# Designing a minibinder against an Acidisoma response regulator

The target was a response regulator, or possibly one domain of it, from an unclassified Acidisoma.

Target sequence: MLLVEDEAFISLLIQEAVTNLGCDIVGPTTTIAASIALLDVEQIDVALVDLALNGELCLPVADVLVDKGIPFAFVTGFGSEMLRGTRHADVPILSKPFSLPALAKLVRQLAADAAATVGEQPAS

Starting binder sequence: MSPELRRGVPAMFEQIDFVYANGLIPRRAHRELRRIARRRTFDALREVARLIPKDPAEYAAAQN

Modelled complex:
Amino acid sequence: MLLVEDEAFISLLIQEAVTNLGCDIVGPTTTIAASIALLDVEQIDVALVDLALNGELCLPVADVLVDKGIPFAFVTGFGSEMLRGTRHADVPILSKPFSLPALAKLVRQLAADAAATVGEQPAS
Amino acid sequence: MSPELRRGVPAMFEQIDFVYANGLIPRRAHRELRRIARRRTFDALREVARLIPKDPAEYAAAQN
Repeated sequence: MLLVEDEAFISLLIQEAVTNLGCDIVGPTTTIAASIALLDVEQIDVALVDLALNGELCLPVADVLVDKGIPFAFVTGFGSEMLRGTRHADVPILSKPFSLPALAKLVRQLAADAAATVGEQPAS
Repeated sequence: MSPELRRGVPAMFEQIDFVYANGLIPRRAHRELRRIARRRTFDALREVARLIPKDPAEYAAAQN
């Protein structure tokens, strides 16, 4: 799992939760550029992406994830209105602060979506 | 203070209070997590992140 999150506590909390689910963390990354670089060189099955990274919308990372067919969700402290009219309007969103069971459910759904895709691809 | 602590400490307190308000931890766990969080160190961030229950089975154990 790729984690794109620039806030230290939320990053640690998500890492603890997803490792507890048996996911391996790639990153965490704190910038759009670092995230795109990792997507070029690492095998990424699923992602969680902070919608507002350092005050910028993390849409360039989301575009690459869609183009690569990688299931993902946004994690955000703001509403989803800034996604309206974009290709990402229907991407699942987890609001900060969040329930850890809700995070676990979302991660399981993303992993299930990735498993369906991997059955068609010769990937590691 | 590092930028990570300036942003991380408020997020930590917000998360602790959220899980308590939603009935995900009991009063005793809420009090203990806030006590740890008041240290406002990287070690406190890591400890709170590890101690917050992650799934329903952990919440049941935290209610003791």

Every structure and effect described here came from a computer model's assessment of the interface, with nothing measured.

## Helices 1 and 3 of the binder

Let's begin with Ala49→Ile. In the binder's third helix, Ala49 rested against Leu12 and Leu13 of the target. The mutant ranked lower than the starting design, which remained the incumbent. The model could not place it with confidence, so we had no new contacts to read. Two leucines might seem to invite more hydrophobic bulk, but the fit was probably too close for a branched side chain.

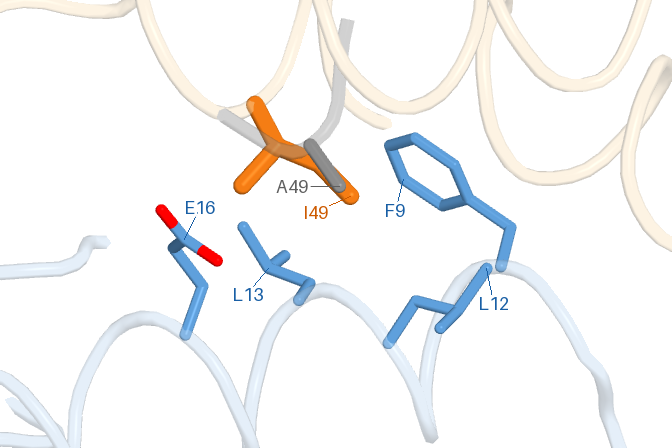
Ala49→Ile beside target Phe9, Leu12, Leu13 and Glu16, with the old side chain in gray, the new one in orange and target residues in blue. Each close-up shows one of several predicted models, with close polar atoms joined by dashes; the discussion ignores those that don't recur across predictions.

With Glu4→Val we moved to helix 1, where the glutamate only grazed the target's Glu7 and Ala8. The predicted effect was strongly negative, and no reliable binding arrangement emerged. Such faint contacts did not explain the loss. One possibility was that valine, which favors helices less than glutamate does, unsettled the start of this one.

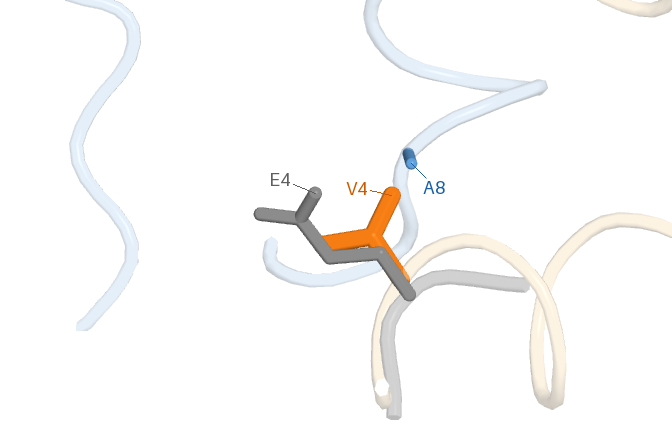
Glu4→Val near target Ala8, with the mutant laid onto the earlier design's pose.

Further along that helix came Met12→Leu, at a residue that lay against the target's Phe9. This mutant was predicted to bind much worse, and its position on the target was uncertain. Both side chains are hydrophobic, so shape was the likelier issue. Methionine can bend around an aromatic ring in ways that the shorter, forked leucine cannot.

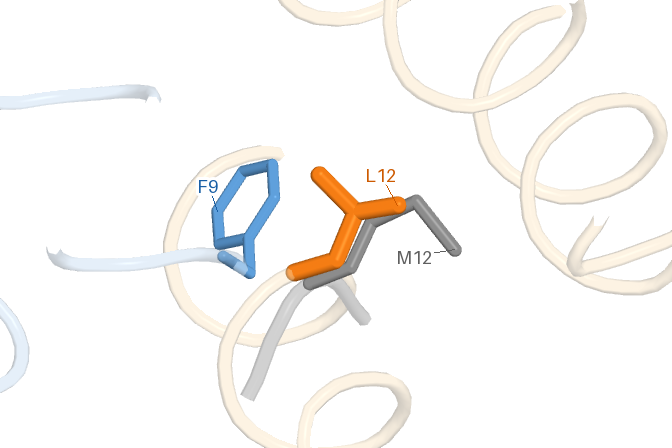
Met12→Leu and target Phe9, with the mutant superimposed on the earlier design's pose.

Back in helix 3, Lys54→His replaced a lysine that leaned on the target's Glu16 and Ala17. The ranking was essentially unchanged, and the incumbent stayed. Histidine kept both contacts and also reached target Leu100. Apparently the lysine's positive charge mattered little, even beside a glutamate, and the extra contact brought no net benefit.

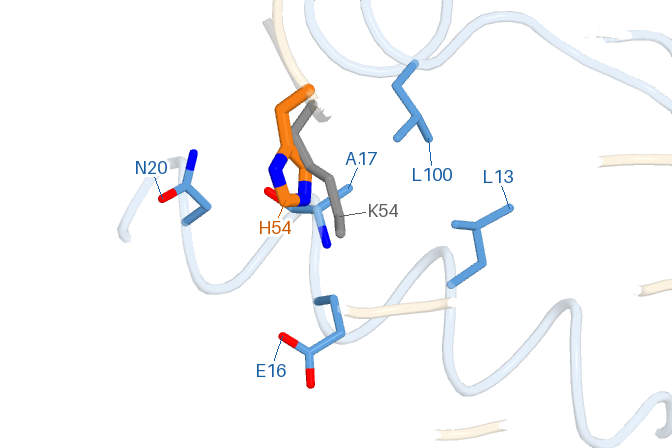
Lys54→His with target Leu13, Glu16, Ala17, Asn20 and Leu100.

Now consider Phe18→Ile in helix 1. The phenylalanine covered three consecutive residues of a target loop: Pro97, Phe98 and Ser99. The mutant was a far poorer predicted binder, with no dependable placement. A flat aromatic ring can spread across proline and the neighboring backbone, and isoleucine probably lacked the breadth to do that job.

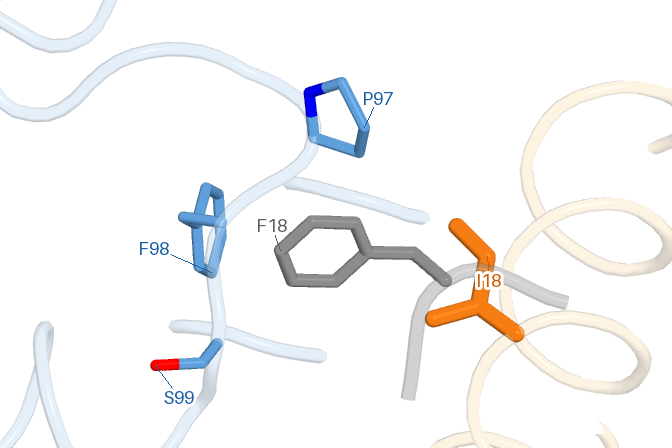
Phe18→Ile at the target's Pro97, Phe98 and Ser99.

Arg7→Tyr, also in helix 1, removed an arginine that formed a salt bridge with target Asp6 and a hydrogen bond to its backbone. It ranked about level with the incumbent and was not adopted. Tyrosine merely brushed the target's Ala8 and Phe9. Elsewhere, binder Glu14 lost contact with target Pro97, and binder Leu24 with target Ser99. The salt bridge thus seemed dispensable, perhaps because exposed charges are already well satisfied by water.

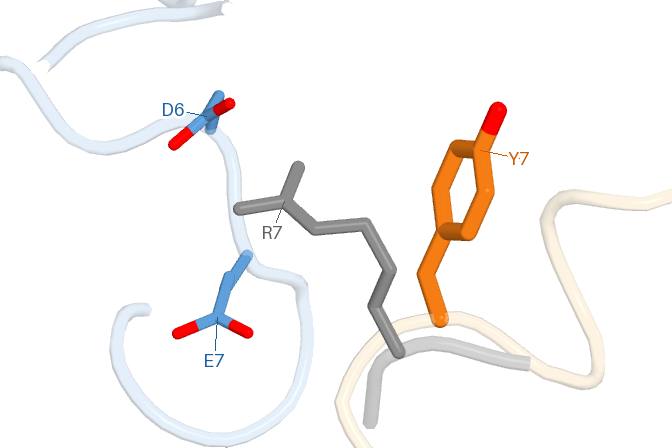
Arg7→Tyr next to target Asp6 and Glu7.

In Arg50→Tyr, the outgoing helix 3 arginine had lain along the target's Glu16. Binding was predicted to be much weaker, and the model settled on no convincing complex. The rigid, bulky ring may have been hard to accommodate where a flexible chain had fitted, though without a trustworthy structure that remained an inference.

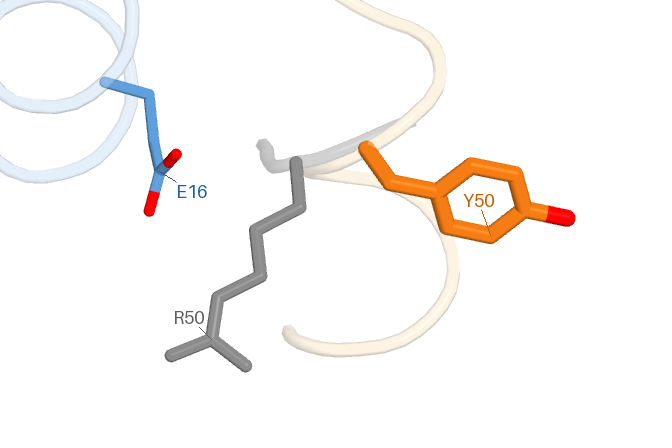
Arg50→Tyr near target Glu16, with the mutant placed in the earlier design's pose.

Lys54→Glu reversed the charge of the binder residue that touched target Glu16 and Ala17. The predicted effect was neutral, so lysine stayed. Glutamate gave up both contacts and only skimmed target Asn20, while binder Leu24 picked up target Pro101 and binder Pro53 picked up Ala17. Together with the histidine result, this suggested a tolerant position whose lost contacts could be made up elsewhere.

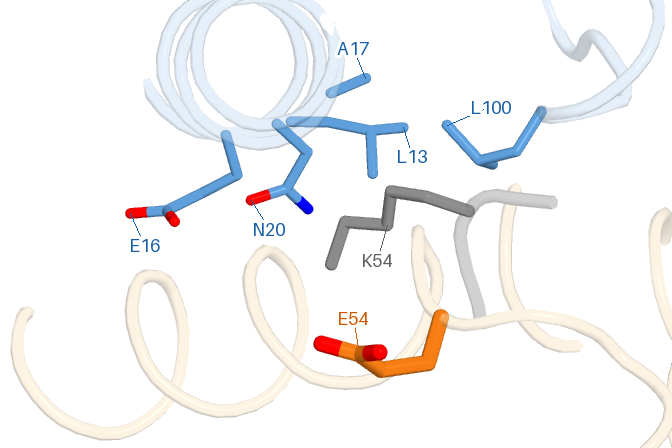
Lys54→Glu with target Leu13, Glu16, Ala17, Asn20 and Leu100.

Phe18→Thr put a small polar residue in place of the ring over target Pro97, Phe98 and Ser99. This mutant ranked far lower and could not be positioned reliably. Threonine's hydroxyl could in principle pair with a serine, but as with isoleucine, the missing aromatic surface was the likely problem.

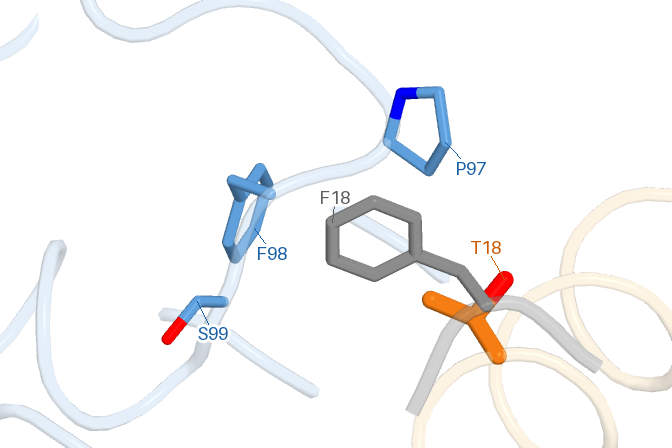
Phe18→Thr beside the target loop residues Pro97, Phe98 and Ser99.

## Helix 3 and the target's Glu16 to Asn20

Glu58→Asp shortened a binder side chain that hydrogen-bonded to the target's Asn20. The mutant was predicted to bind about as well as the incumbent, which kept its place. Aspartate made no lasting contact with the target, although binder Pro56 now met target Pro101. Either the hydrogen bond was worth little or the new packing offset its loss.

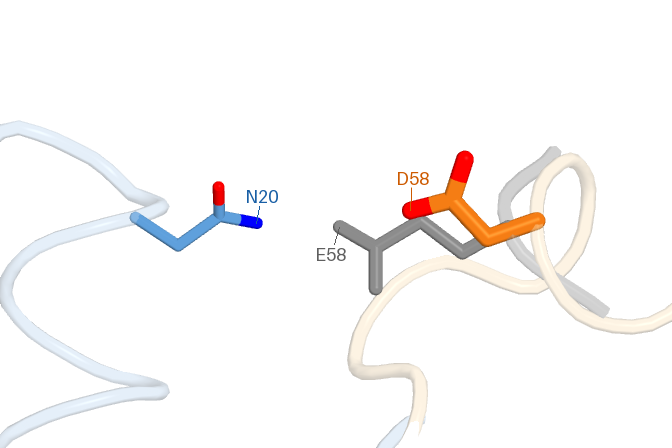
Glu58→Asp and target Asn20.

Pro53→Val changed a helix 3 proline that made only glancing contact with target Leu100. The mutant ranked higher and became the incumbent. Valine nestled against the target's Glu16, Ala17, Asn20 and Leu100, while binder Ala11 lost its contact with target Ile10. A compact hydrophobic group had apparently filled underused space between two target helices. The substitution also restored a backbone NH, which proline lacks, and that may have steadied the binder's helix.

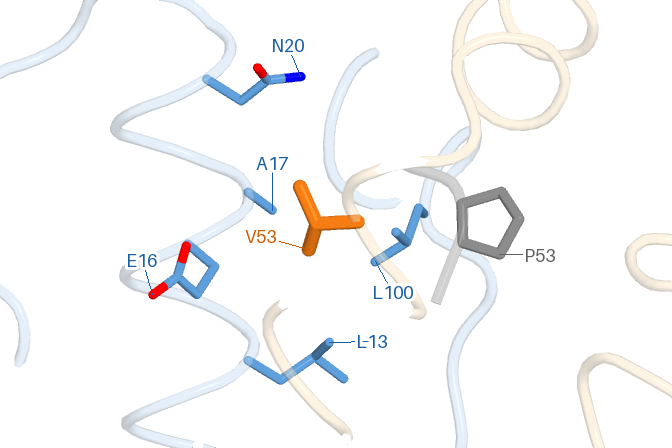
Pro53→Val among target Leu13, Glu16, Ala17, Asn20 and Leu100.

With Val53 in place, Arg50→Val revisited the arginine lying against target Glu16. There was no appreciable change in rank, and arginine was retained. Valine still packed on Glu16, so a positive charge appeared unnecessary there. That pointed to the ring as tyrosine's problem, although the two mutants were made on different incumbents.

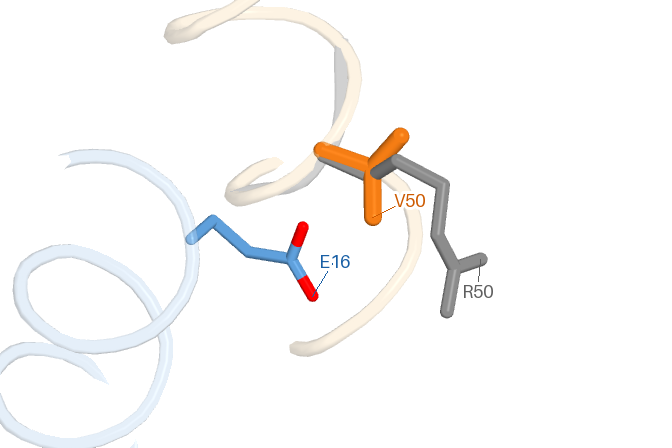
Arg50→Val against target Glu16.

## The target's Pro97 to Pro101

Phe18→Val was another substitution for the binder ring spanning target Pro97, Phe98 and Ser99. It was a poorer predicted binder than the incumbent. Valine held on to Pro97 but reached neither Phe98 nor Ser99. All three smaller replacements had now ranked lower, which supported the idea that this loop needed broad coverage.

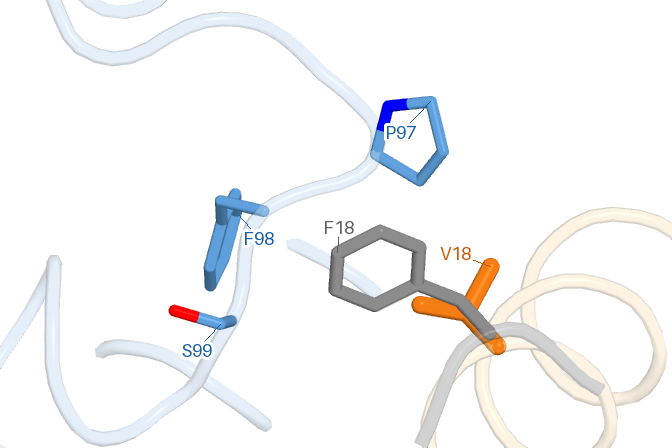
Phe18→Val facing target Pro97, Phe98 and Ser99.

Nearby, in a binder loop, Leu24→Glu exchanged a leucine that rested on target Ser99 for an acidic residue. This mutant was predicted to bind more tightly, and it took over as incumbent. Glutamate hydrogen-bonded to Ser99 and to the backbone of Leu100, and packed against Ser99 and Pro101. Binder Val19 also gained contact with target Leu100.

Why might a charge suit this spot? Leu100 sits at the start of a target helix, where backbone NH groups lack their usual partners. A carboxylate can cap such a helix end and accept a hydrogen bond from serine too. Leucine can do neither.

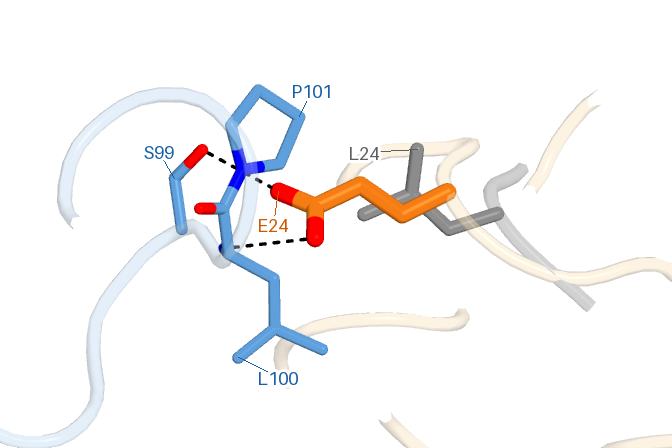
Leu24→Glu with target Ser99, Leu100 and Pro101.

## Helix 2 of the binder

Ile36→Val, made on the design carrying Glu24 and Val53, trimmed a helix 2 residue that had no persistent contact with the target. The two designs ranked about equally, and isoleucine stayed. Valine likewise kept clear of the target, though binder Val19 lost its contact with target Leu100. The fold presumably tolerated having one methyl group fewer.

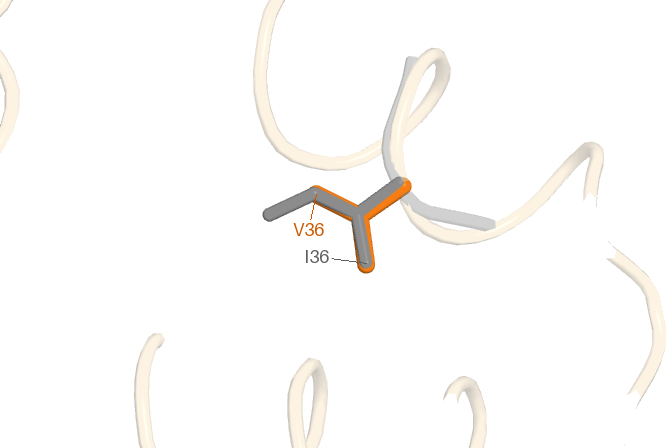
Ile36→Val, with no target residue close enough to be drawn.

Ala29→Ser altered another helix 2 residue that made no regular contact with the target. Here the predicted effect was negative. Serine made none either, so the contacts offered no explanation. Its greater polarity and weaker preference for helices may have disturbed the binder's own structure.

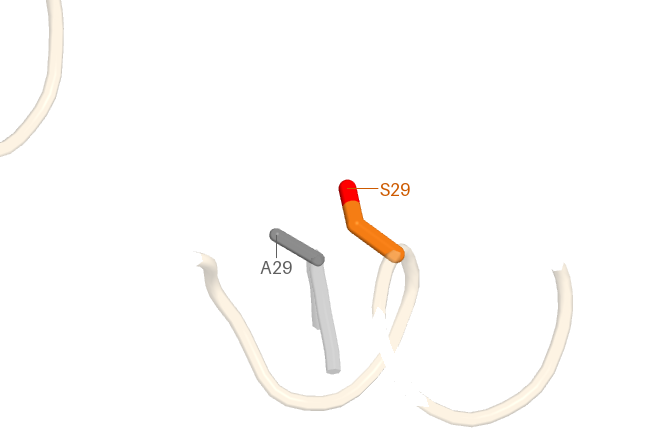
Ala29→Ser, with no target residue within drawing range.

## Helix 3 near the target's Leu100

Pro56→Ala replaced a helix 3 proline that had no stable contact with the target in the incumbent. The mutant was predicted to bind far better and became the new incumbent. Yet alanine only just reached target Leu100, hardly enough to account for so large a gain. More plausibly, exchanging proline for a strong helix former let this stretch take a more favorable shape and present its neighbors better.

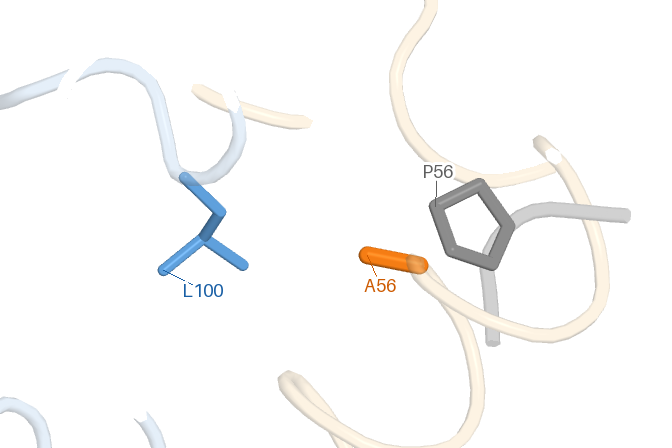
Pro56→Ala near target Leu100.

Ile52→Gln changed a residue in the same helix that, in the incumbent, lightly touched target Leu13 and Leu100. The mutant ranked much lower, and the model found no credible placement for it. Isoleucine had packed against both leucines in the starting design, so its surroundings were probably hydrophobic and ill suited to an amide. It may also have supported the binder's own core.

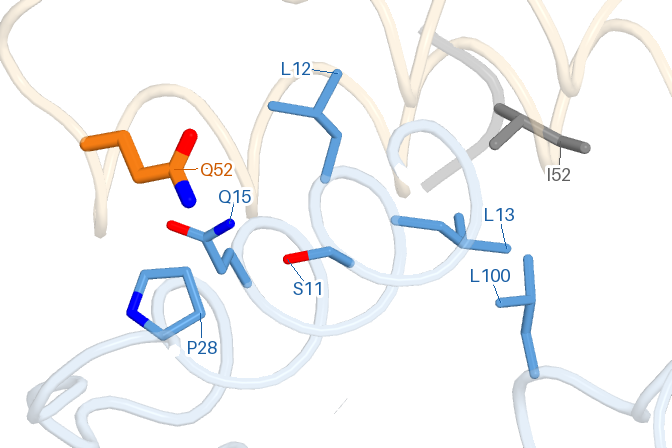
Ile52→Gln, laid onto the earlier design's pose, with target Ser11, Leu12, Leu13, Gln15, Pro28 and Leu100.

## The whole interface

The best design overall carried Leu24→Glu + Pro53→Val + Pro56→Ala. It ranked far higher than the starting design, and its interface was predicted with confidence.

Final binder sequence: MSPELRRGVPAMFEQIDFVYANGEIPRRAHRELRRIARRRTFDALREVARLIVKDAAEYAAAQN

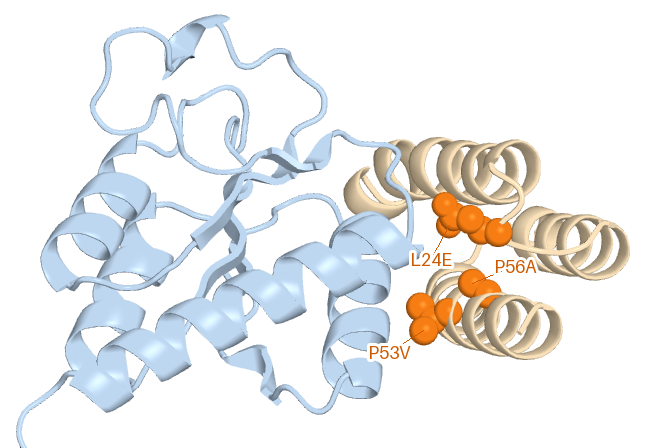
The final complex, with the target in pale blue, the binder in pale orange and the side chains that differ from the start as orange spheres.

So what did this target want? The predictions favored a closely fitted hydrophobic surface over its Phe9, Leu12 and Leu13. Binder Ala11, Met12, Gln15, Leu45 and Val48 surrounded Phe9, and Ala49 lay against the two leucines. Gln15 also hydrogen-bonded to the backbone of target Phe98. Among the positions tested, flexible methionine was preferred at 12, small alanine at 49 and hydrophobic isoleucine at 52.

Across the target's Pro97 to Pro101, the predictions favored a broad aromatic ring at binder position 18 and a hydrogen-bond acceptor, glutamate, at 24. In binder helix 3, they favored a compact hydrophobic residue at 53, against target Glu16, Ala17 and Asn20, and alanine at 56. Binder positions 7, 54 and 58 tolerated the substitutions tried, and 50 did not seem to need its charge.

The predictions argued against shrinking the binder's Phe18, enlarging Ala49, branching at 12, and placing an aromatic ring at 50, a polar group at 52 or proline at 53 or 56. They also favored leaving Glu4 and Ala29 alone, even though those binder residues had little or no contact with the target.